# Designing an antibody Fv against MJ0540

The target was the uncharacterized protein MJ0540 from Methanocaldococcus jannaschii.

Target sequence: MEEIIDVKNPKEVIEYLNNIDVDEYVEIYFGRVHVEGRLMHYNDGLIRLVHEKYGIIEVEIEKILDDLLELVHSNGEKRVVLRFY

Starting Fv, numbered sequentially along each chain: VH: QVQLVQSGAEVKKPGSSVKVSCKASGYTSTVYYIHWVRQAPGQGLEWIGVIVTEYDDPAYNQKFKGRATITADKSTSTAYMELSSLRSEDTAVYYCARLDYDVKLGKPSPVVWGQGTLVTVSS VL: QIQLTQSPSSLSASVGDRVTITCSASSSVGYIYWYQQKPGKAPKAWIYKTSNLESGVPSRFSGSGSGTDYTLTISSLQPEDFATYYCQQKSHLPLTFGGGTKVEIK

Backbone model:
């Protein structure tokens, strides 16, 4: 089941990320960059993702807010797509 | 089905170290999380840390950082938690646990706890 | 870190009683997970993602809540429900557990 949410204020992604559980899957599109993986933690604006092939990926969310295009969250029961304008 | 089997009970003196093993079986992916949790006698549950086994990549509760070392051996599917500079208040049952979720299958994975390892620290 | 406060810390109730255990988080979490632990045993997963019963958990158990306030309810207490129940959050490291609620049968 997919839910699409249009987000006008990119800072709202911070609240969303604070409510994602460890181990859930996250994809982030910002600028021309795509990163993805299982959430290891999100603390102090830093998200750490674990990818089965590409290893450990860290992103400072507050530094990419102006370039943020899409965040996808999957938890096995649902898929949530946050789109940013 | 996932099973976690831990090493046996240990009696240690203050100031020494203990290393508890946790052998995993039944995983379908090579990338999984092993959590470590302890429980002092008559007390609640306290999270120590986690490791991502394929990448040997741990994260720790700040309370234990500097004393706890979590490692993994992919070839034997075994995770280890070592606690140094032991004190009497470190007396507890130490558990390894699968607390994660297998998103690849589109279903929650069952939570699994190891049987526990009693570590007693006494003079 | 997220502190989880369980209430009550212990209770005694009769078979057939309705029992409610609360778990209050110091800040918002996505979900609460519940574990049942019997003496001398490892904890067992009981309720996942706030309201979903693990396989084999009797339907007299239920979970609810959102934000910071969560509950576990036993609609009609049975002798086998004697245990300590812990809540847990997985939204932030360190993972944290509530202090536990010991349920005793009168």
């Amino acid at each position: 089941m997919e839910e699409i949410i249009d987000v006008k204020n990119p800072k709202e992604v911070i609240e969303y990320l604070n409510n994602i559980d460890v181990d859930e899957y996250v994809e982030i599109y910002f600028g021309r960059v795509h990163v993805e993986g299982r959430l290891m933690h999100y603390n102090d604006g830093l998200i750490r993702l674990v990818h089965e092939k590409y290893g450990i990926i860290e992103v400072e969310i507050e530094k990419i807010l102006d370039d943020l295009l899409e965040l996808v969250h999957s938890n096995g029961e649902k898929r949530v797509v946050l789109r940013f304008y | 089905q996932v099973q976690l089997v831990q090493s046996g009970a240990e009696v240690k003196k203050p100031g020494s170290s203990v290393k508890v093993s946790c052998k995993a079986s039944g995983y379908t992916s090579t990338v999984y999380y092993i959590h470590w949790v302890r429980q002092a006698p008559g007390q609640g549950l306290e999270w120590i840390g986690v490791i991502v086994t394929e990448y040997d990549d741990p994260a720790y509760n700040q309370k234990f950082k500097g004393r706890a070392t979590i490692t993994a051996d992919k070839s034997t599917s075994t995770a280890y938690m070592e606690l140094s500079s032991l004190r009497s208040e470190d007396t507890a049952v130490y558990y390894c646990a699968r607390l994660d979720y297998d998103v690849k299958l589109g279903k929650p994975s069952p939570v699994v706890w190891g049987q526990g390892t009693l570590v007693t620290v006494s003079s | 870190q997220i502190q989880l406060t369980q209430s009550p810390s212990s209770l005694s109730a009769s078979v057939g009683d309705r029992v409610t255990i609360t778990c209050s988080a110091s800040s918002s979490v996505g979900y609460i997970y519940w574990y049942q632990q019997k003496p001398g045993k490892a904890p067992k997963a009981w309720i996942y993602k706030t309201s979903n019963l693990e396989s084999g958990v009797p339907s007299r158990f239920s979970g609810s809540g959102s934000g910071t306030d969560y509950t576990l309810t036993i609609s009609s207490l049975q002798p086998e429900d004697f245990a300590t129940y812990y809540c847990q959050q997985k939204s932030h490291l360190p993972l944290t557990f509530g202090g536990g609620t010991k349920v005793e049968i009168k």

All structures and binding effects here were predicted by computation, not measured.

## CDR-H1 and its neighbouring loops

Introducing heavy-chain Y33W and G106R increased predicted affinity, and this variant became the current lead. Tyr33 had rested against target Asp23 and Arg38 and hydrogen-bonded to the Leu39 backbone. The larger Trp33 lost that bond but also reached the nonpolar target residues Val22, Met40 and Val50. Where Gly106 had only grazed the target, Arg106 lay against its Tyr25 and formed salt bridges with its Glu27 and Glu36. Either replacement could explain the gain.

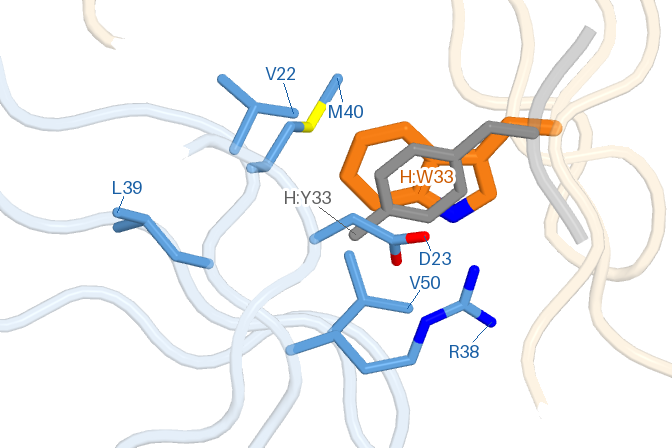
Heavy-chain Y33W, with the old side chain gray, the new one orange, and target residues including Val22, Met40 and Val50 blue. Each close-up shows one of several predicted models, with close polar atoms joined by dashes; the text follows the consensus of the predictions, so the two can differ.

Basically, heavy-chain W33Y, D57E and K107E with light-chain L93Y pushed predicted binding nowhere, so the lead stayed. Tyr33 covered less of the target, while Glu57 preserved the salt bridge to target Arg48. Light-chain Tyr93 picked up target Val22 and Met40, possibly compensating for the missing tryptophan.

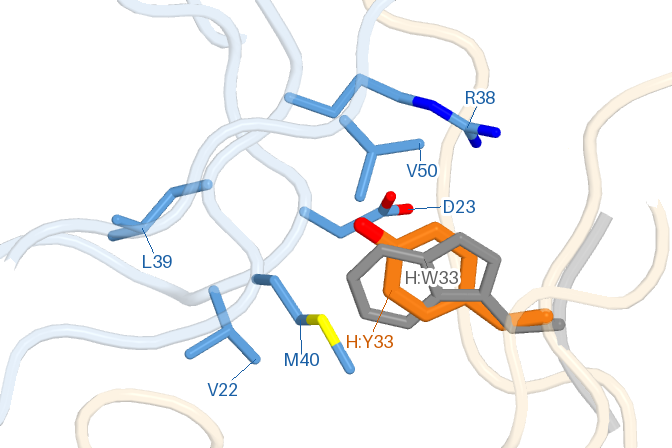
Heavy-chain W33Y beside target Val22, Arg38, Met40 and Val50.

In silico, heavy-chain Y101W and R106Y lowered affinity and were dropped. Trp101 shifted from target Tyr25 and Arg38 toward Asp23 and Asn75. Tyr106 found target Gly76 and Glu77, but a neutral ring could not replace arginine's salt bridges. The rearrangement as a whole may have fitted less well.

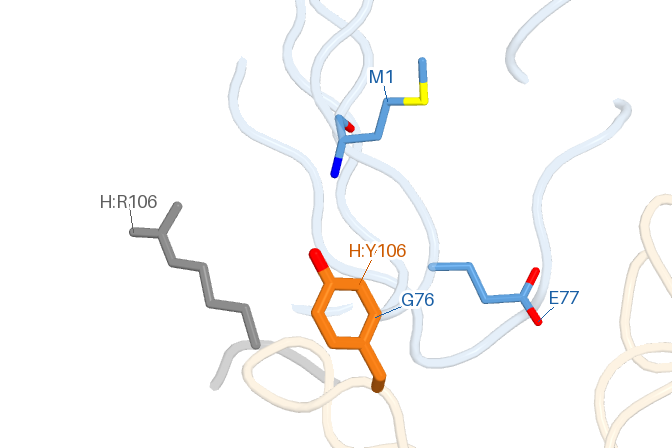
Heavy-chain R106Y near target Met1, Gly76 and Glu77, with the old binder overlaid on the new pose.

Introducing heavy-chain W33F and light-chain H92S probably decreased predicted affinity, and neither was kept. Phe33 retained the nonpolar contacts but lost target Arg38. The short Ser92 gave up histidine's packing and hydrogen bond with target Asn18. Either loss might have mattered.

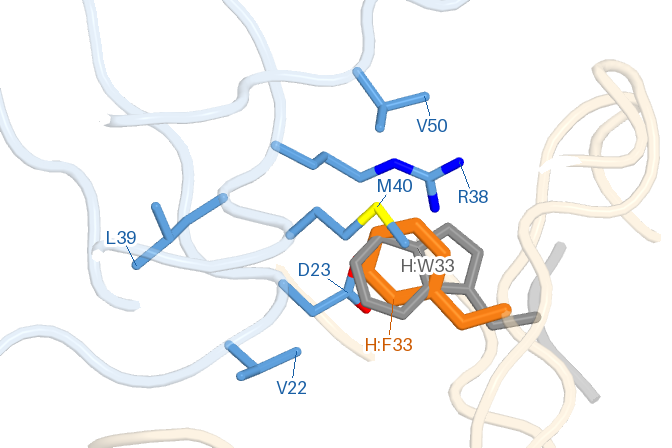
Heavy-chain W33F among target Val22, Arg38, Met40 and Val50.

## Along CDR-H3

Heavy-chain Y101N with light-chain L93T basically left modelled binding where it was, and the lead held. Asn101 exchanged ring packing on target Tyr25 and Arg38 for backbone hydrogen bonds to Asp23 and Arg38. Thr93 stayed on target His41 and added a hydrogen bond to Asn43, so polar gains may have balanced lost packing.

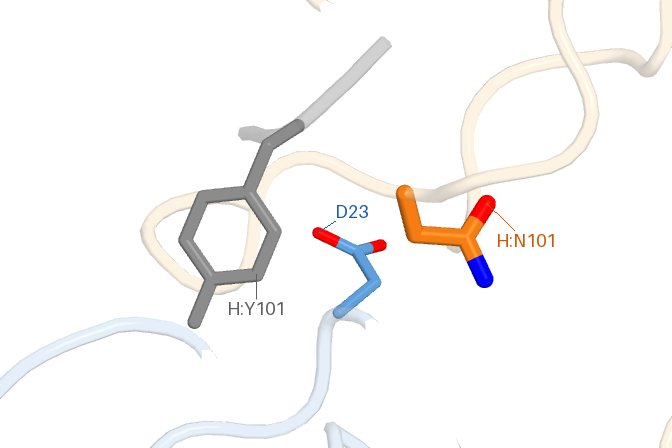
Heavy-chain Y101N near target Asp23, with the old binder overlaid on the new pose.

In silico, heavy-chain V103R and L105S did not appreciably alter affinity and were set aside. Val103 had touched target Glu52, whereas Arg103 lay along Tyr25, Ser74 and Asn75. Position 105 made no lasting contact either way. Touching more of the target brought no evident benefit.

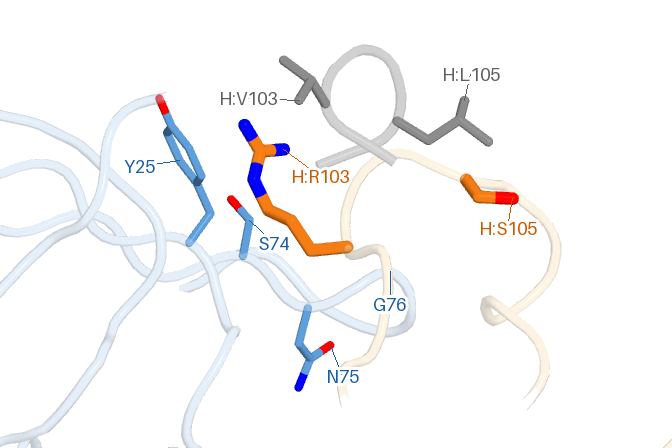
Heavy-chain V103R and L105S with target Tyr25, Ser74, Asn75 and Gly76, the old binder overlaid on the new pose.

Introducing heavy-chain S29F and V103P greatly increased predicted affinity, making this the current lead. Position 29 had no stable target contact before or after. Position 103 moved from target Glu52 to Arg38, and heavy-chain Tyr101 resettled against target Glu24, Ser74 and Asn75. Proline can restrict a loop's shape, but the contacts did not explain so large a gain.

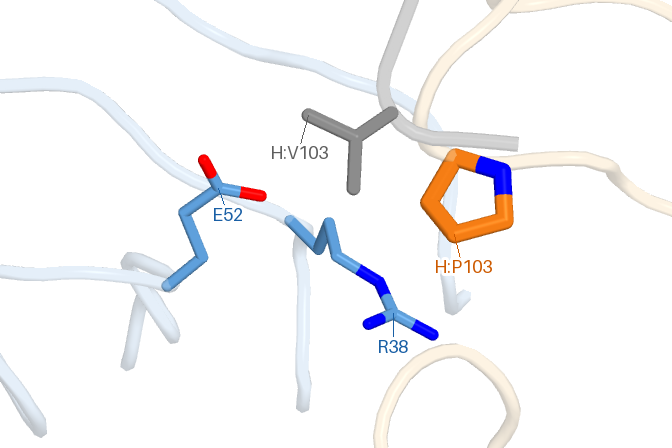
Heavy-chain V103P with target Arg38 and Glu52.

Basically, heavy-chain P103V, R106Q and V111I with light-chain K90R moved predicted binding neither way, so none was adopted. Val103 still touched target Arg38, and Ile111 stayed off the interface. Gln106 lost the salt bridge to target Glu27 but kept a backbone bond to Gly76, suggesting that the charge was dispensable here. Light-chain Arg90 reproduced lysine's contacts.

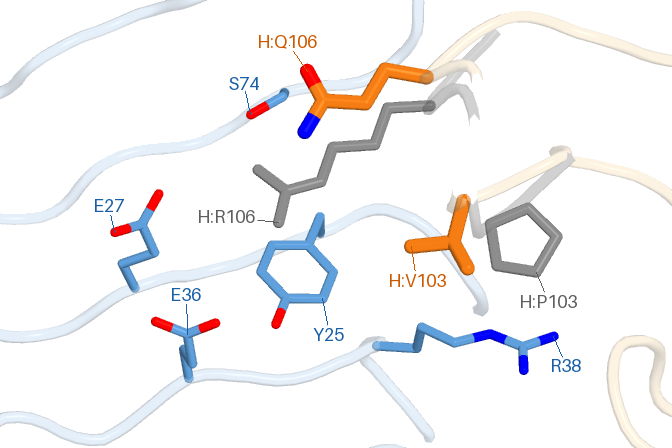
Heavy-chain R106Q and P103V with target Tyr25, Glu27, Glu36 and Arg38.

In silico, heavy-chain P103V and P110E left affinity about the same, and the lead stood. Val103 settled against target Glu24, Tyr25 and Ser74, while position 110 remained out of steady contact. Removing Pro103 had again cost nothing apparent, which argued against crediting it alone for the earlier jump.

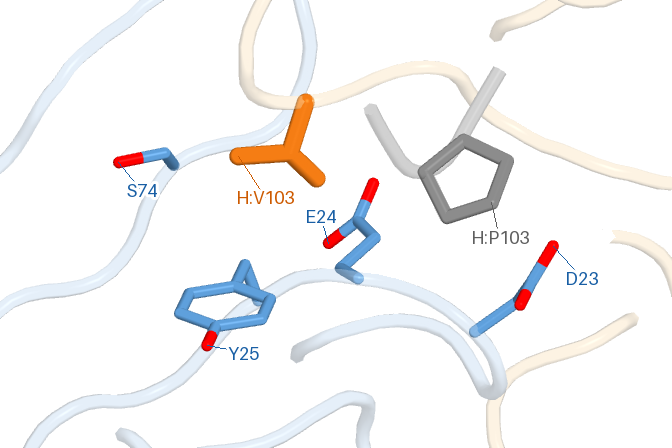
Heavy-chain P103V near target Glu24, Tyr25 and Ser74, with the old binder overlaid on the new pose.

Introducing heavy-chain Y101R and light-chain N52Y left predicted affinity essentially unchanged, and neither was retained. Arg101 only brushed target Asp23, giving up tyrosine's contacts with Glu24, Ser74 and Asn75. Tyr52 lost a hydrogen bond to target Glu77. A new salt bridge between heavy-chain Asp100 and target Arg38 may have offset some of this.

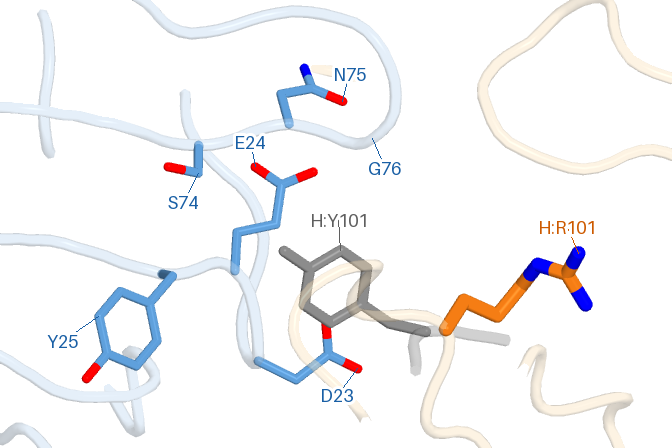
Heavy-chain Y101R with target Asp23, Glu24, Ser74 and Asn75.

## The light-chain loops and CDR-H2

Light-chain H92S and L93F basically made no difference to computed binding, so the lead remained. Ser92 again let go of target Asn18. Phe93 added target Met40 to leucine's contacts with Val22 and His41, and that extra nonpolar packing may have compensated.

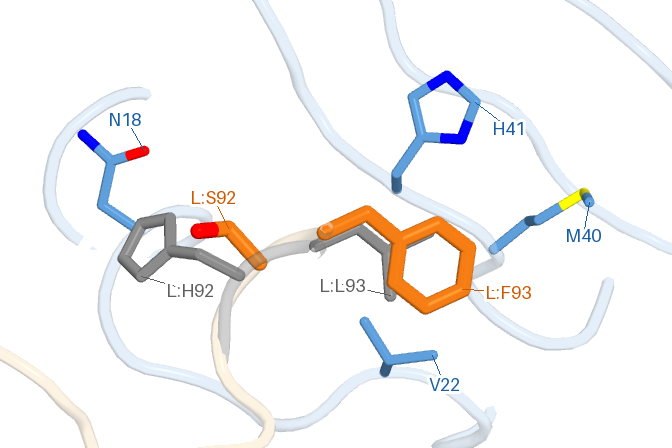
Light-chain L93F and H92S with target Asn18, Val22, Met40 and His41.

In silico, heavy-chain E54K, Y55F and S109I with light-chain K90R raised affinity, and the variant became the current lead. Glu54 had made no steady contact, whereas Lys54 hydrogen-bonded to the backbone of target Glu52, an acidic residue that plausibly preferred a positive neighbour. Phe55 lost tyrosine's hydrogen bonds to the target backbone but extended its packing from Val50 and Gly55 to Glu52 and Lys53. Ile109 made no stable contact and light-chain Arg90 behaved like lysine. That pointed toward the CDR-H2 pair, although no variant isolated it.

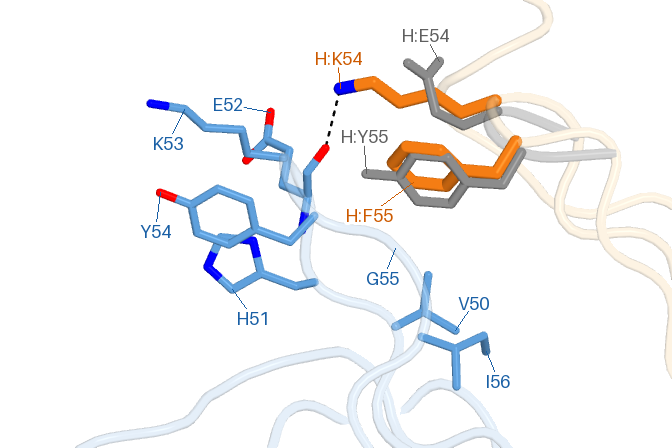
Heavy-chain Y55F and E54K beside target Val50 through Ile56.

Introducing light-chain K49N and S91V decreased predicted affinity, and both were discarded. Asn49 hydrogen-bonded to target Glu77 but lost lysine's salt bridge to Glu24. Val91, lacking a hydroxyl, traded the hydrogen bond to target Asp21 for contact with Asn18 and Asn19. Each replacement deprived a target carboxylate of a partner, a likely reason for the decline.

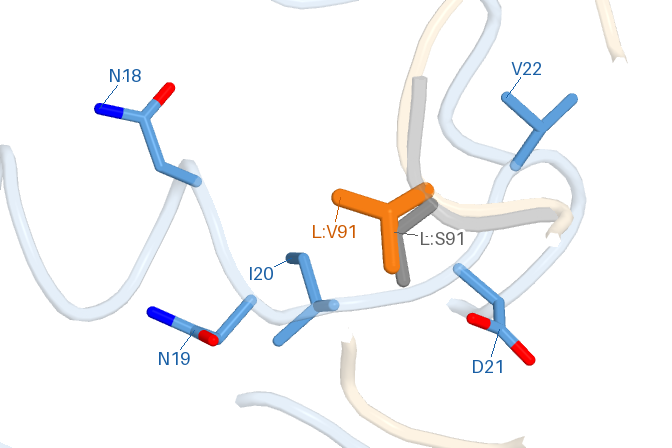
Light-chain S91V beside target Asn18 through Val22.

Basically, heavy-chain K54N with light-chain H92S pushed predicted binding downward, leaving the lead in place. Asn54 lost the hydrogen bond to the backbone of target Glu52, and Ser92 lost the one to target Asn18. H92S had been tolerated alongside L93F, but here there may have been too little to offset the losses.

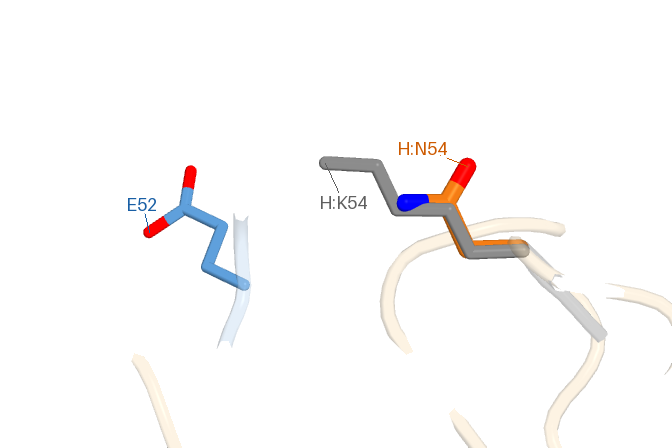
Heavy-chain K54N beside target Glu52.

## Around target Val22, Met40 and Val50

In silico, heavy-chain W33Y and K107L lowered affinity sharply and were rejected. Tyr33 kept target Val22 and Arg38 but lost Asp23, Met40 and Val50. Lys107 had only skimmed target Gly76 and Leu107 made no lasting contact, so the smaller ring at 33 seemed the likelier cause.

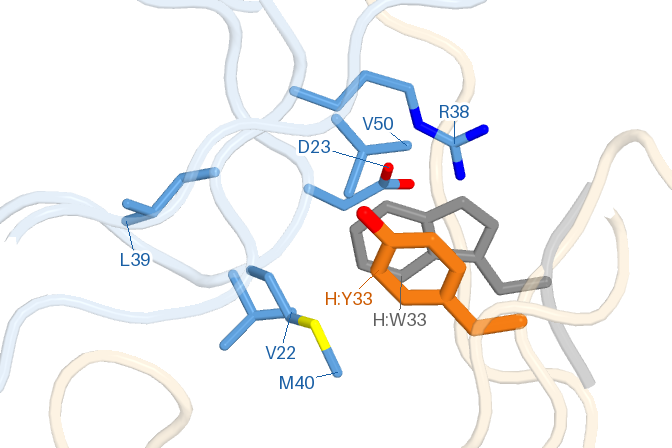
Heavy-chain W33Y with target Val22, Asp23, Arg38, Met40 and Val50.

Introducing heavy-chain W33Y, D100N and P103V with light-chain L93Y greatly decreased predicted affinity, so the lead stayed. Tyr33 held only target Asp23 and Arg38, Asn100 hardly engaged, and Val103 added target Tyr25. Light-chain Tyr93 gained a hydrogen bond to the target Met40 backbone. W33Y and L93Y had been tolerated together earlier, but this lead's Leu93 already covered target Val22 and Met40, perhaps leaving tyrosine little to add.

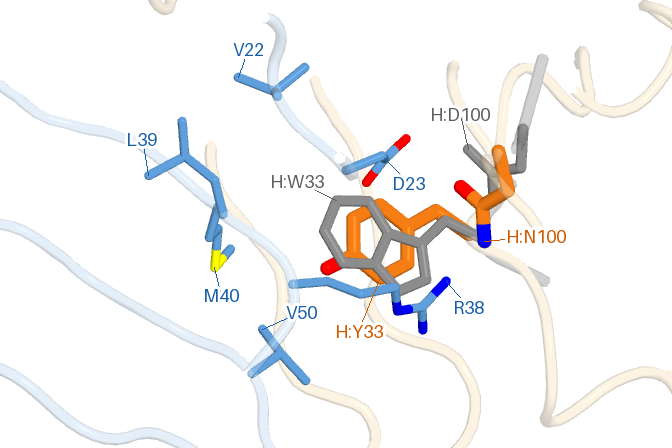
Heavy-chain W33Y and D100N with target Asp23, Arg38, Met40 and Val50.

Light-chain R90N and S91F basically drove predicted binding far down and were not kept. Arg90 had rested on target Asp21 and made a backbone bond with Val22, while Ser91 had hydrogen-bonded to that same Asp21. The variant could not be placed reliably on the target, so crowding of this polar site by phenylalanine remained a guess.

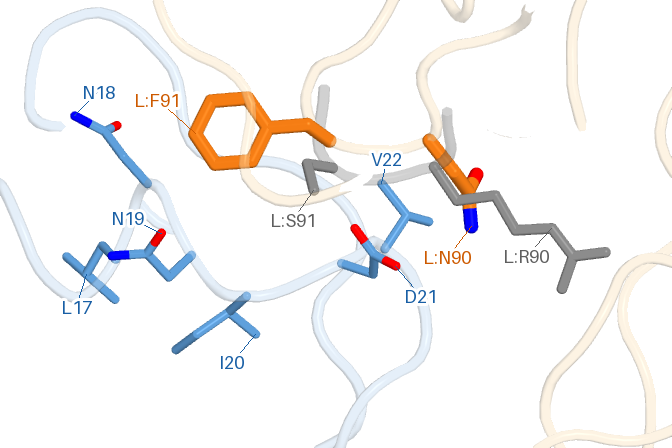
Light-chain S91F and R90N with target Leu17 through Val22.

In silico, heavy-chain V31Y and F55N with light-chain V29T and L95W lowered affinity steeply, and the lead was unchanged. The small, polar Asn55 lost phenylalanine's packing on target Val50, Glu52, Lys53 and Gly55, and heavy-chain Tyr31 lost a backbone hydrogen bond to target Arg38. Light-chain Thr29 remained peripheral, while Trp95 leaned on target Val22. The heavy-chain losses were the most plausible explanation.

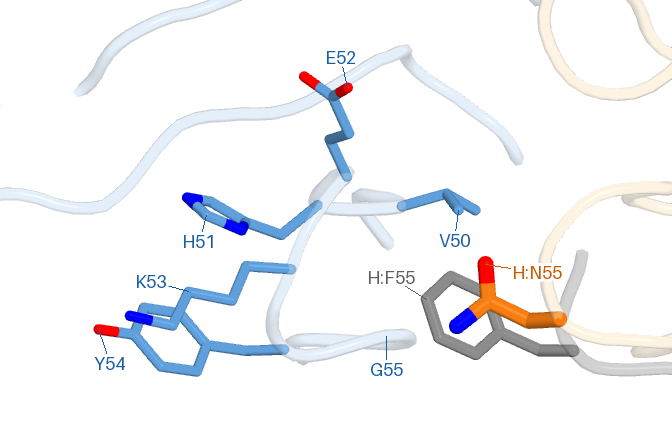
Heavy-chain F55N beside target Val50 through Gly55.

## The interface as a whole

The best design carried heavy-chain S29F, Y33W, E54K, Y55F, V103P, G106R and S109I plus light-chain K90R. It was predicted to bind far better than the start, with a confidently modelled interface.

Its sequence: VH: QVQLVQSGAEVKKPGSSVKVSCKASGYTFTVYWIHWVRQAPGQGLEWIGVIVTKFDDPAYNQKFKGRATITADKSTSTAYMELSSLRSEDTAVYYCARLDYDPKLRKPIPVVWGQGTLVTVSS VL: QIQLTQSPSSLSASVGDRVTITCSASSSVGYIYWYQQKPGKAPKAWIYKTSNLESGVPSRFSGSGSGTDYTLTISSLQPEDFATYYCQQRSHLPLTFGGGTKVEIK

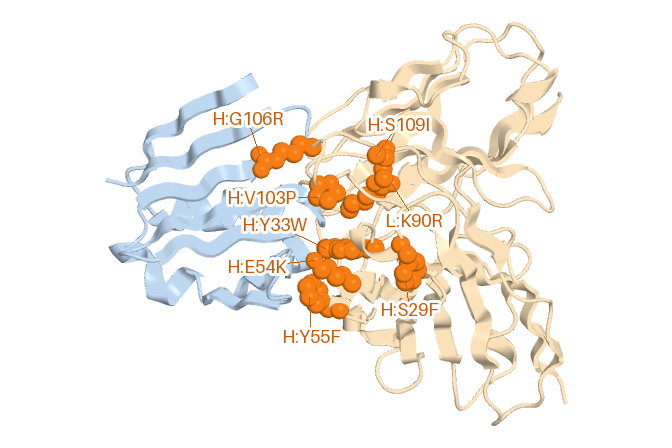
The whole final complex, with the target pale blue, the binder pale orange and side chains that differ from the start as orange spheres.

On the heavy chain, the predictions favored tryptophan at 33 to span target Val22, Met40 and Val50, an aromatic ring at 55 against target Val50 and Gly55, and lysine at 54 beside target Glu52. CDR-H3 tolerated several side chains at 101 and 103, and Arg106's early salt bridges did not persist in the best design.

On the light chain, they favored polar partners: Lys49 for target Glu24, Ser91 for target Asp21, lysine or arginine at 90 beside that aspartate and, less firmly, His92 for target Asn18. Position 93 accepted leucine, threonine or an aromatic ring in at least one setting each.

The predictions argued against shrinking heavy-chain Trp33, making heavy-chain 55 small and polar, combining heavy-chain Y101W with R106Y, or putting a hydrophobic side chain at light-chain 91. Since every variant combined replacements, these preferences remained inferences.